# Designing a minibinder for maltose O-acetyltransferase

The target is maltose O-acetyltransferase from Polynucleobacter victoriensis.

Target sequence: MFVYKKLLNIPIGKQSIIWAGNKFNDVSSLSIADNVIIGPNNVFLIRGGLKIGNNVNVSGFSFFISQAHDVNDPMGHTSLSEIVIKDDAWVATNSTILPGVTIGKGAVVCAGAVVTKSVDDYAVVAGNPAVKIKERCPRIDYRLNDVSGIKWL

Starting binder: DEVYIMSEERRQELSRVLREMLENGDIDAADLKGGVEQEVRFMIMMALESGIDLESIRKSVRAYIEYLKQ

The two are predicted to dock like this:
């Protein structure tokens, strides 16, 4: 039917797919690069922005929050702090990403993790709060949804 | 420009989820001052509409409230 890129005027790169059931409260500062998979049923509270790099897998049922009520502001304003998910990162199912977090290049957020602080490149983090449990091999040889090498039979 | 229309059944489910979290100690009523309650209700509403399970909703809401306390 419709692609998110054209219908919602979102900058979405080539060969990127957003599955059904995702909820966005604001798409004005959402950008998605090439070869991204966003799985189903994520919740995006992203008035502070969300930038997703190339070759990122977001598995689904996860929370991305780039906005927060500023409890110390007597005017009750919302503070905004962008989430950045760098190239080759993988955010597994049922994760929570809090404001201002950068998920480093090639990093893995394991299923169910609550990420309160930025994740280093190629780190594998798990738990609540998420902590590094190992490193990922920095050689990433796959490209999500890549059809550039497909030849017709 | 965001508009969220919620059915009465969903509104009642949202209120029950929030009440249970307060009763279970997942969140403290003192933490819901100002606009925080509205934000938490919005989180729960979007999560329920997305089909996210209750345990995951509770975990994420608690994480957000802890973030606010830093």

All structures and outcomes here are computed predictions, not measurements.

## The binder's N-terminal loop

The first candidate changes binder Tyr4, which only grazes target Phe24, to Phe. The prediction is no change in affinity. Phe4 makes no lasting contact, and binder Glu39 stops resting against target His69. Such a peripheral hydroxyl probably matters little, and the starting design remains the incumbent.

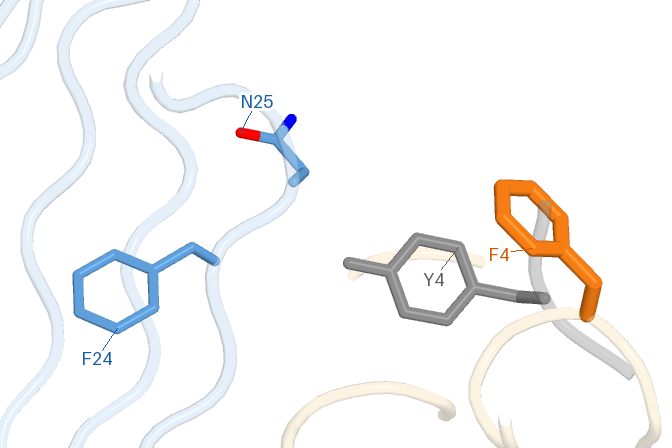
Tyr4 to Phe near target Phe24 and Asn25, with the old side chain in gray, the new one in orange and target residues in blue. Dashes in these pictures mark polar contacts in a single prediction; the text counts only contacts that most of the models share.

## Contacts around target His69 and Thr96

The next candidate combines Glu39 to Asp, Ser60 to Gly and Tyr64 to Phe in the binder. Glu39 and Tyr64 both hydrogen-bond to the backbone of target His69, while Ser60 bonds to target Thr96 and touches Phe63. This variant is predicted to leave the binder less able to bind. No reliable docked arrangement emerges, so the loss cannot be traced to any one replacement.

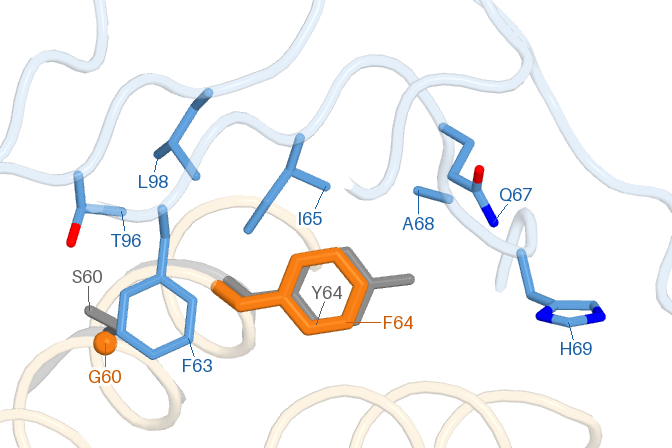
Tyr64 to Phe and Ser60 to Gly, with target Phe63, Ile65, His69 and Thr96.

Another candidate makes Val36 to His, Glu39 to Thr and Ser50 to Gln. Binder Val36 and Glu39 lie against target His69, and Ser50 against target Asn41. Carrying these replacements, the binder is impaired in predicted binding relative to the incumbent. Its placement is again too uncertain to explain why, and the incumbent stays.

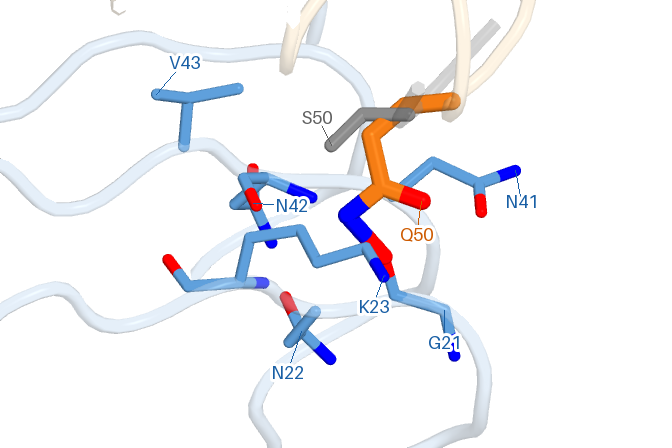
Ser50 to Gln, with target Lys23, Asn41 and Val43.

## Helix 2 beside target Asn41 and Arg47

Binder Ser50, the neighbor of target Asn41, now changes alone to Ala. In the model, this variant seems to bind more strongly, and it becomes the incumbent. Ala50 keeps the same partner, so the contacts do not explain the gain. Alanine's greater preference for helices may contribute.

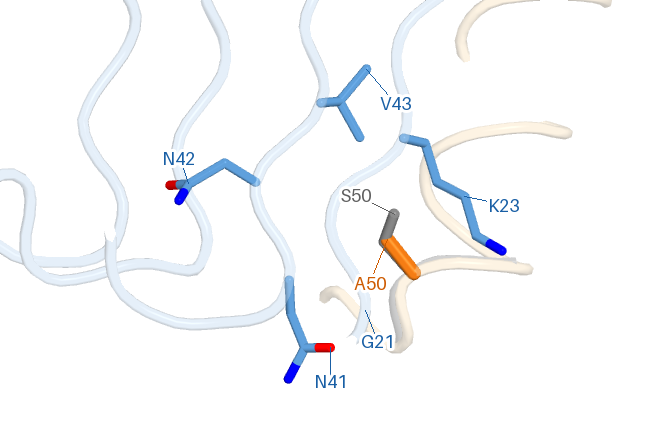
Ser50 to Ala, with target Asn41, Asn42 and Val43.

Binder Phe42 lies against target Asn25 and Leu45, and the next replacement is Phe42 to Glu. It is predicted to boost affinity greatly and is carried forward. Glu42 still touches Leu45, but also hydrogen-bonds to Asn25 and forms a salt bridge with target Arg47. Elsewhere, binder Glu49 reaches target Lys23. The likely lesson is that a carboxylate satisfies polar and charged neighbors that a phenyl ring leaves unpaired.

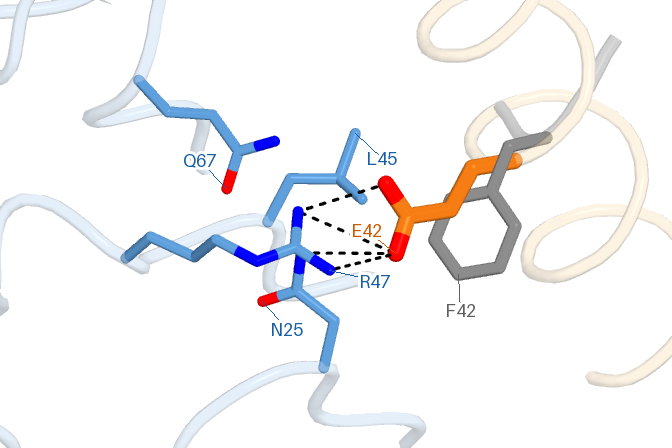
Phe42 to Glu, with target Asn25, Leu45, Arg47 and Gln67.

## Helix 3 along target Thr96 and Val71

Binder Ser60, which touches target Phe63 and hydrogen-bonds to Thr96, changes to Thr. The computed result is a gain in affinity, making this the incumbent. Thr60 keeps both interactions and also nestles against Thr96, although binder Glu49 loses target Lys23. A somewhat less polar side chain plausibly suits the space beside the aromatic ring.

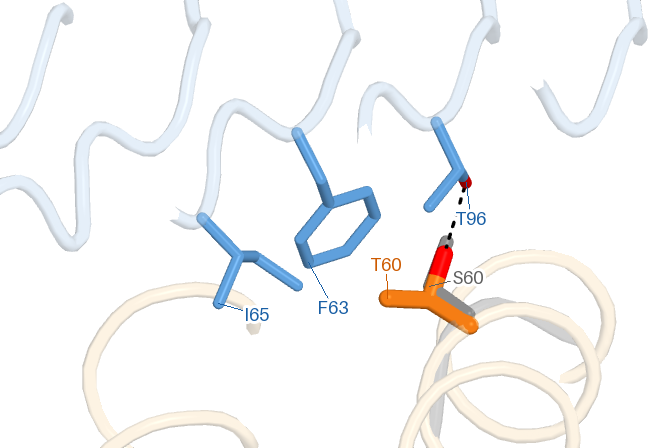
Ser60 to Thr, with target Phe63, Ile65 and Thr96.

The next candidate changes binder Leu68, in contact with target Ala68 and Val71, to Val. The variant is expected to be just as able to bind, and is not kept. The shorter side chain touches only Val71, suggesting that the contact with Ala68 is dispensable.

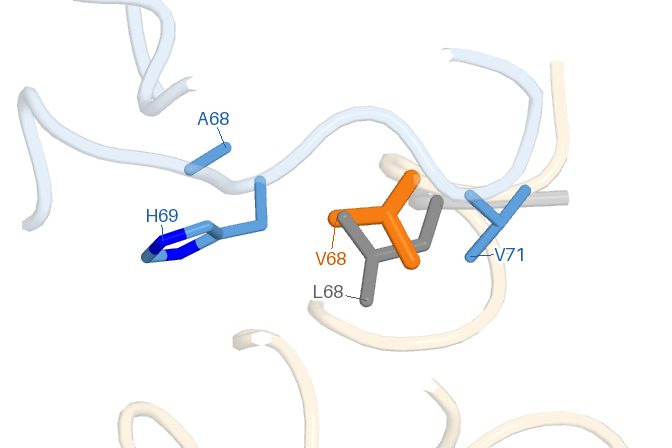
Leu68 to Val, with target Ala68, His69 and Val71.

## Polar partners of both helices

Val36 to Ile, Glu42 to Leu and Ser56 to Asp arrive together. Binder Val36 touches target His69, Glu42 pairs with target Asn25 and Arg47, and Ser56 hydrogen-bonds to target Asn94. With these replacements, predicted binding falls below the incumbent's. Ile36 additionally reaches target Val71, and binder Met43 meets target Phe63. However, Leu42 retains only target Leu45, and Asp56 touches Asn94 without bonding to it. Losing the salt bridge is a plausible cause, though this candidate does not isolate it.

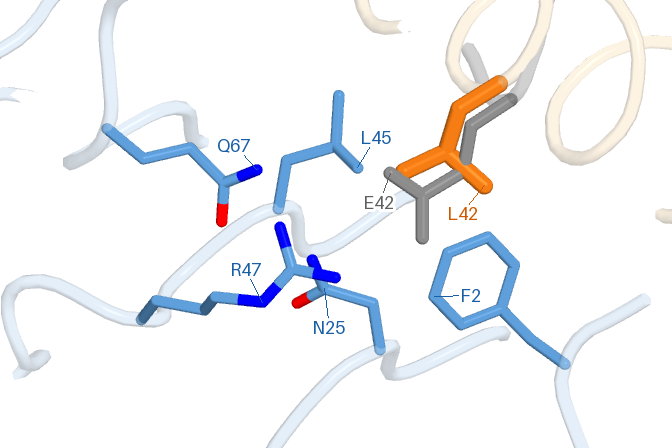
Glu42 to Leu, with target Asn25, Leu45 and Arg47.

## Helix 3 against target Phe63 and Leu98

Binder Thr60, which contacts target Phe63 and hydrogen-bonds to Thr96, changes to Ala. The modelled variant appears to bind about as strongly as the incumbent, which stays. Ala60 touches only Phe63, so the hydrogen bond seems optional. Threonine and alanine are both less polar than serine, which may matter more here than a hydroxyl.

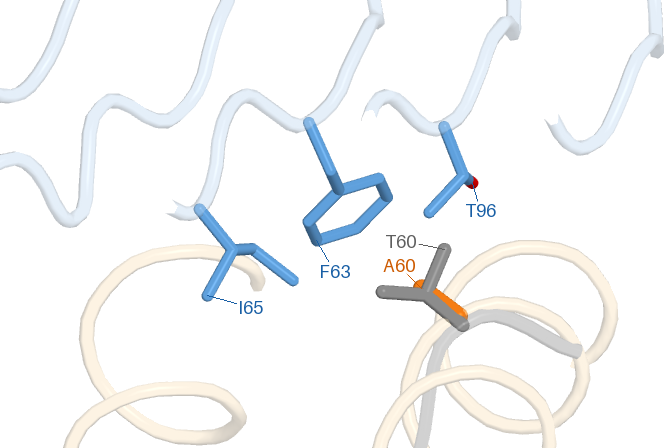
Thr60 to Ala, with target Phe63, Ile65 and Thr96.

Binder Tyr67 covers target Ala68, Leu98 and Pro99. Changing Tyr67 to Met is predicted to spare affinity. Met67 keeps Leu98 and Pro99, but both it and binder Leu68 lose touch with target Ala68. This patch apparently accepts nonpolar bulk without requiring a ring. The incumbent retains Tyr67.

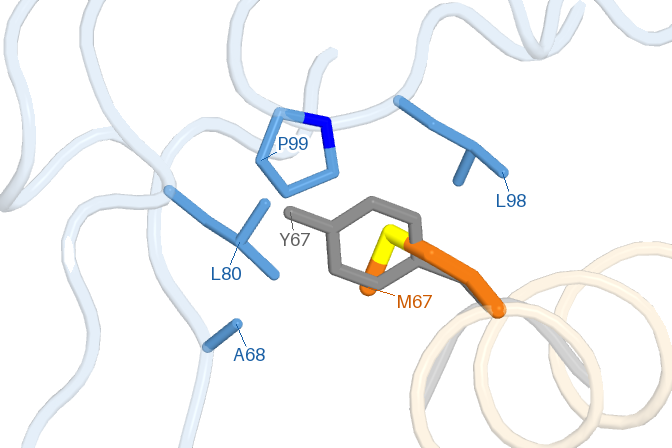
Tyr67 to Met, with target Ala68, Leu98 and Pro99.

## The target's hydrophobic strands

The next candidate combines Asp26 to Glu, Met43 to Ile and Ala47 to Gly. Binder Asp26 has no stable partner, Met43 touches target Leu45 and Ile65, and Ala47 rests against target Phe63. The model gives a gain in affinity, and all three replacements enter the incumbent.

Glu26 stays clear of the target, Ile43 adds Phe63 to its partners, and Gly47 only brushes target Val43 and Phe63. Binder Glu42 gains a hydrogen bond to target Gln67, and the backbone of binder Ala50 gains one to target Asn41, while binder Tyr67 loses target Ala68. A branched side chain beside a very small residue may let the helix settle closer, but no single replacement can be credited.

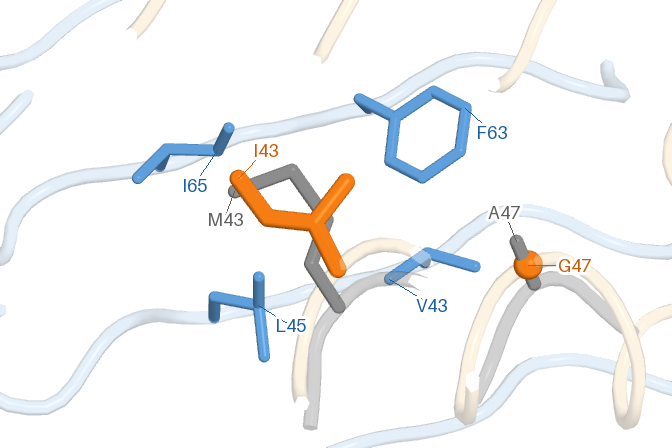
Met43 to Ile and Ala47 to Gly, with target Val43, Leu45, Phe63 and Ile65.

Binder Ala63, which skims target Leu98 and Val114, changes to Ile. The variant is predicted to be less able to bind, and is dropped. Ile63 presses against both residues and target Thr96, and binder Glu49 regains target Lys23. Yet binder Lys59 loses Val114 and its bond to the target's Asn94 backbone, and binder Thr60 loses its bond to Thr96. The extra bulk probably displaces its neighbors, so fuller local packing need not improve the interface.

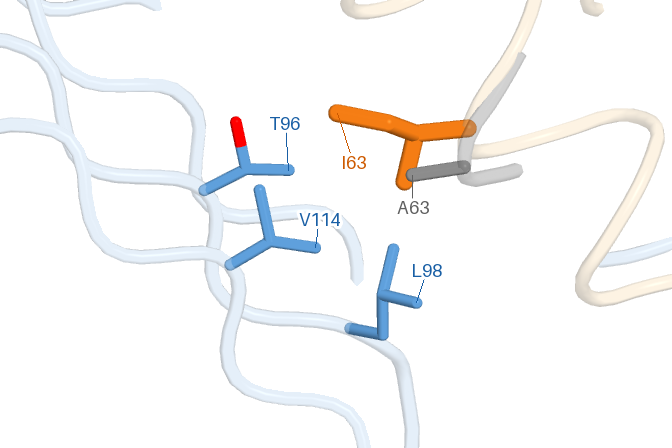
Ala63 to Ile, with target Thr96, Leu98 and Val114.

Binder Tyr64 lies against target Ile65 and Ala68 and, in this incumbent, hydrogen-bonds to the backbone of target Gln67. Carrying Tyr64 to Asn, the binder is impaired in computed binding. Asn64 scarcely reaches Ile65, and binder Ser56 loses its bond to target Asn94. Contacts gained by binder Ile52 and Tyr67 do not compensate. Asparagine is probably too short and polar to cover this surface, and Tyr64 stays.

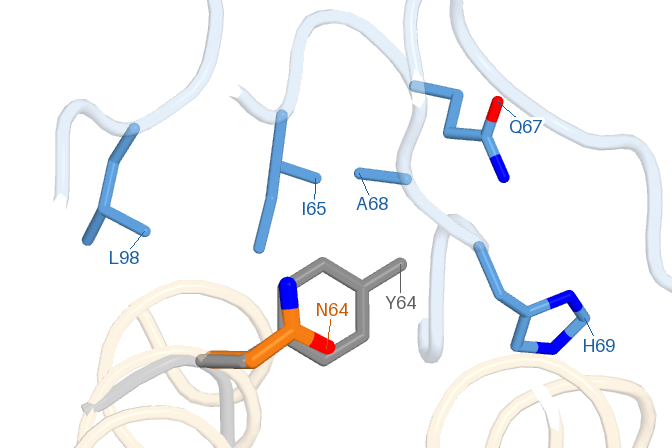
Tyr64 to Asn, with target Ile65, Gln67 and Ala68.

Another candidate makes Glu39 to Leu, Met46 to Phe and Gly47 to Tyr. Binder Glu39 hydrogen-bonds to target Gln67 and His69. Met46 spans target Lys23, Phe24, Asn25, Val43 and Leu45, while Gly47 sits near target Val43 and Phe63. This variant is modelled to bind far less strongly than the incumbent and is discarded. It finds no dependable position on the target. Crowding by the new rings and the loss of a polar anchor are both possible, untested explanations.

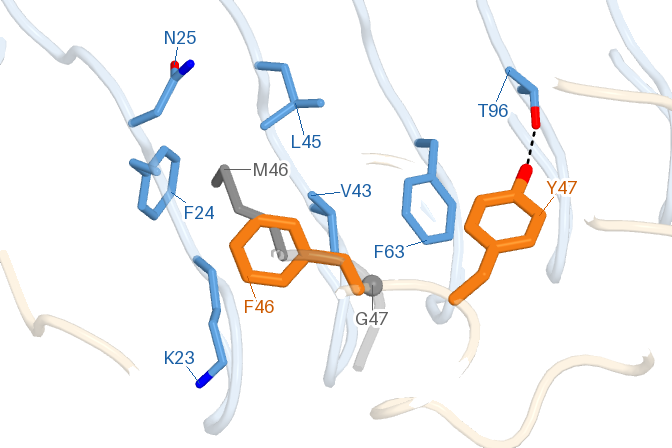
Met46 to Phe and Gly47 to Tyr, with target Phe24, Val43, Leu45 and Phe63.

## The target loop from Gln67 to Val71

Leu68 to Val returns in the present incumbent, where binder Leu68 only grazes target Ala68, His69 and Val71. The replacement is predicted to leave affinity intact, and is not adopted. Val68 makes equally faint contacts. Binder Gly35 and Val36 engage target His69, while binder Tyr64 loses its bond to target Gln67, shifts that apparently balance out or matter little.

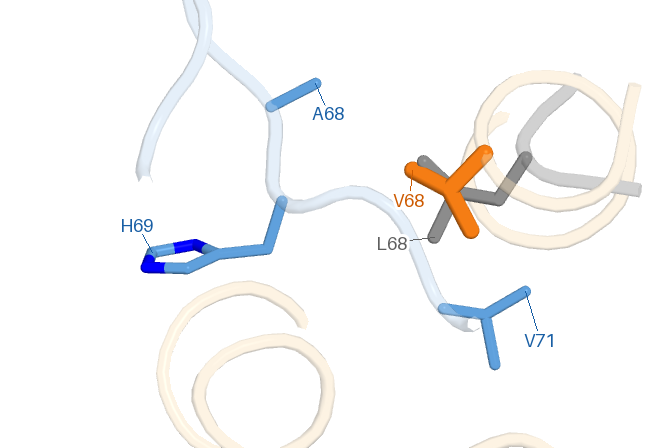
Leu68 to Val, with target Ala68, His69 and Val71.

The next candidate joins Asp1 to Ser, Glu39 to Asp and Leu68 to Val. Binder Asp1 has no steady partner, Glu39 hydrogen-bonds to target Gln67 and His69, and Leu68 lightly touches the same loop. The prediction is a gain in affinity, giving a new incumbent.

Ser1 remains free. Asp39 keeps the hydrogen bonds and adds one to the His69 backbone, while Val68 rests against His69. Binder Gly35 bonds to His69 through its backbone and binder Val36 meets target His69 and Val71, although Tyr64 loses its bond to Gln67. The shorter carboxylate may fit this loop more closely, but Asp39 is never tested alone. Its presence in an earlier losing candidate suggests that the accompanying residues matter.

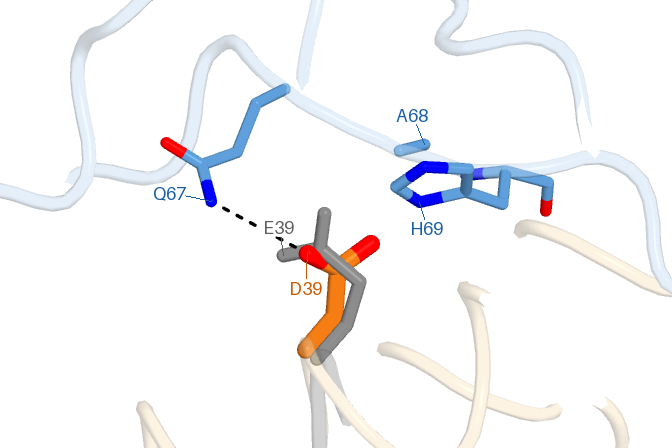
Glu39 to Asp, with target Gln67, Ala68 and His69.

## What this target wants from a binder

This last incumbent is the best design overall, with a confidently modelled interface and predicted binding far better than the start's. It carries Ser1, Glu26, Asp39, Glu42, Ile43, Gly47, Ala50, Thr60 and Val68.

Final binder: SEVYIMSEERRQELSRVLREMLENGEIDAADLKGGVEQDVREIIMMGLEAGIDLESIRKTVRAYIEYVKQ

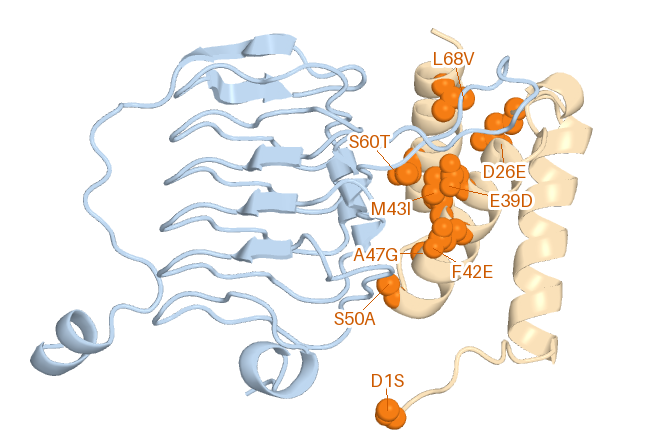
The whole final complex, with the target in pale blue, the binder in pale orange and side chains that differ from the start as orange spheres.

The predictions favor a nonpolar center flanked by acidic anchors. The clearest preference is for Glu at binder position 42, facing target Asn25, Arg47 and Gln67. An acidic residue at position 39 serves target Gln67 and His69. Binder Ile43 and Met46 cover the hydrophobic surface around target Leu45, and binder Tyr64 lies over target Ile65 and Ala68. Binder Lys59 bonds to the target backbone at Asn94 and Gly112.

Small residues are favored at binder positions 47, 50 and 63, though the evidence for 47 comes only from combined replacements. Position 60 accepts Thr or Ala, 67 accepts Tyr or Met, and 68 accepts Leu or Val. The predictions argue against bulk at 63, a short polar residue at 64 and a nonpolar residue at 42. More tentatively, they warn against pairing aromatic rings at 46 and 47 or removing the charge at 39.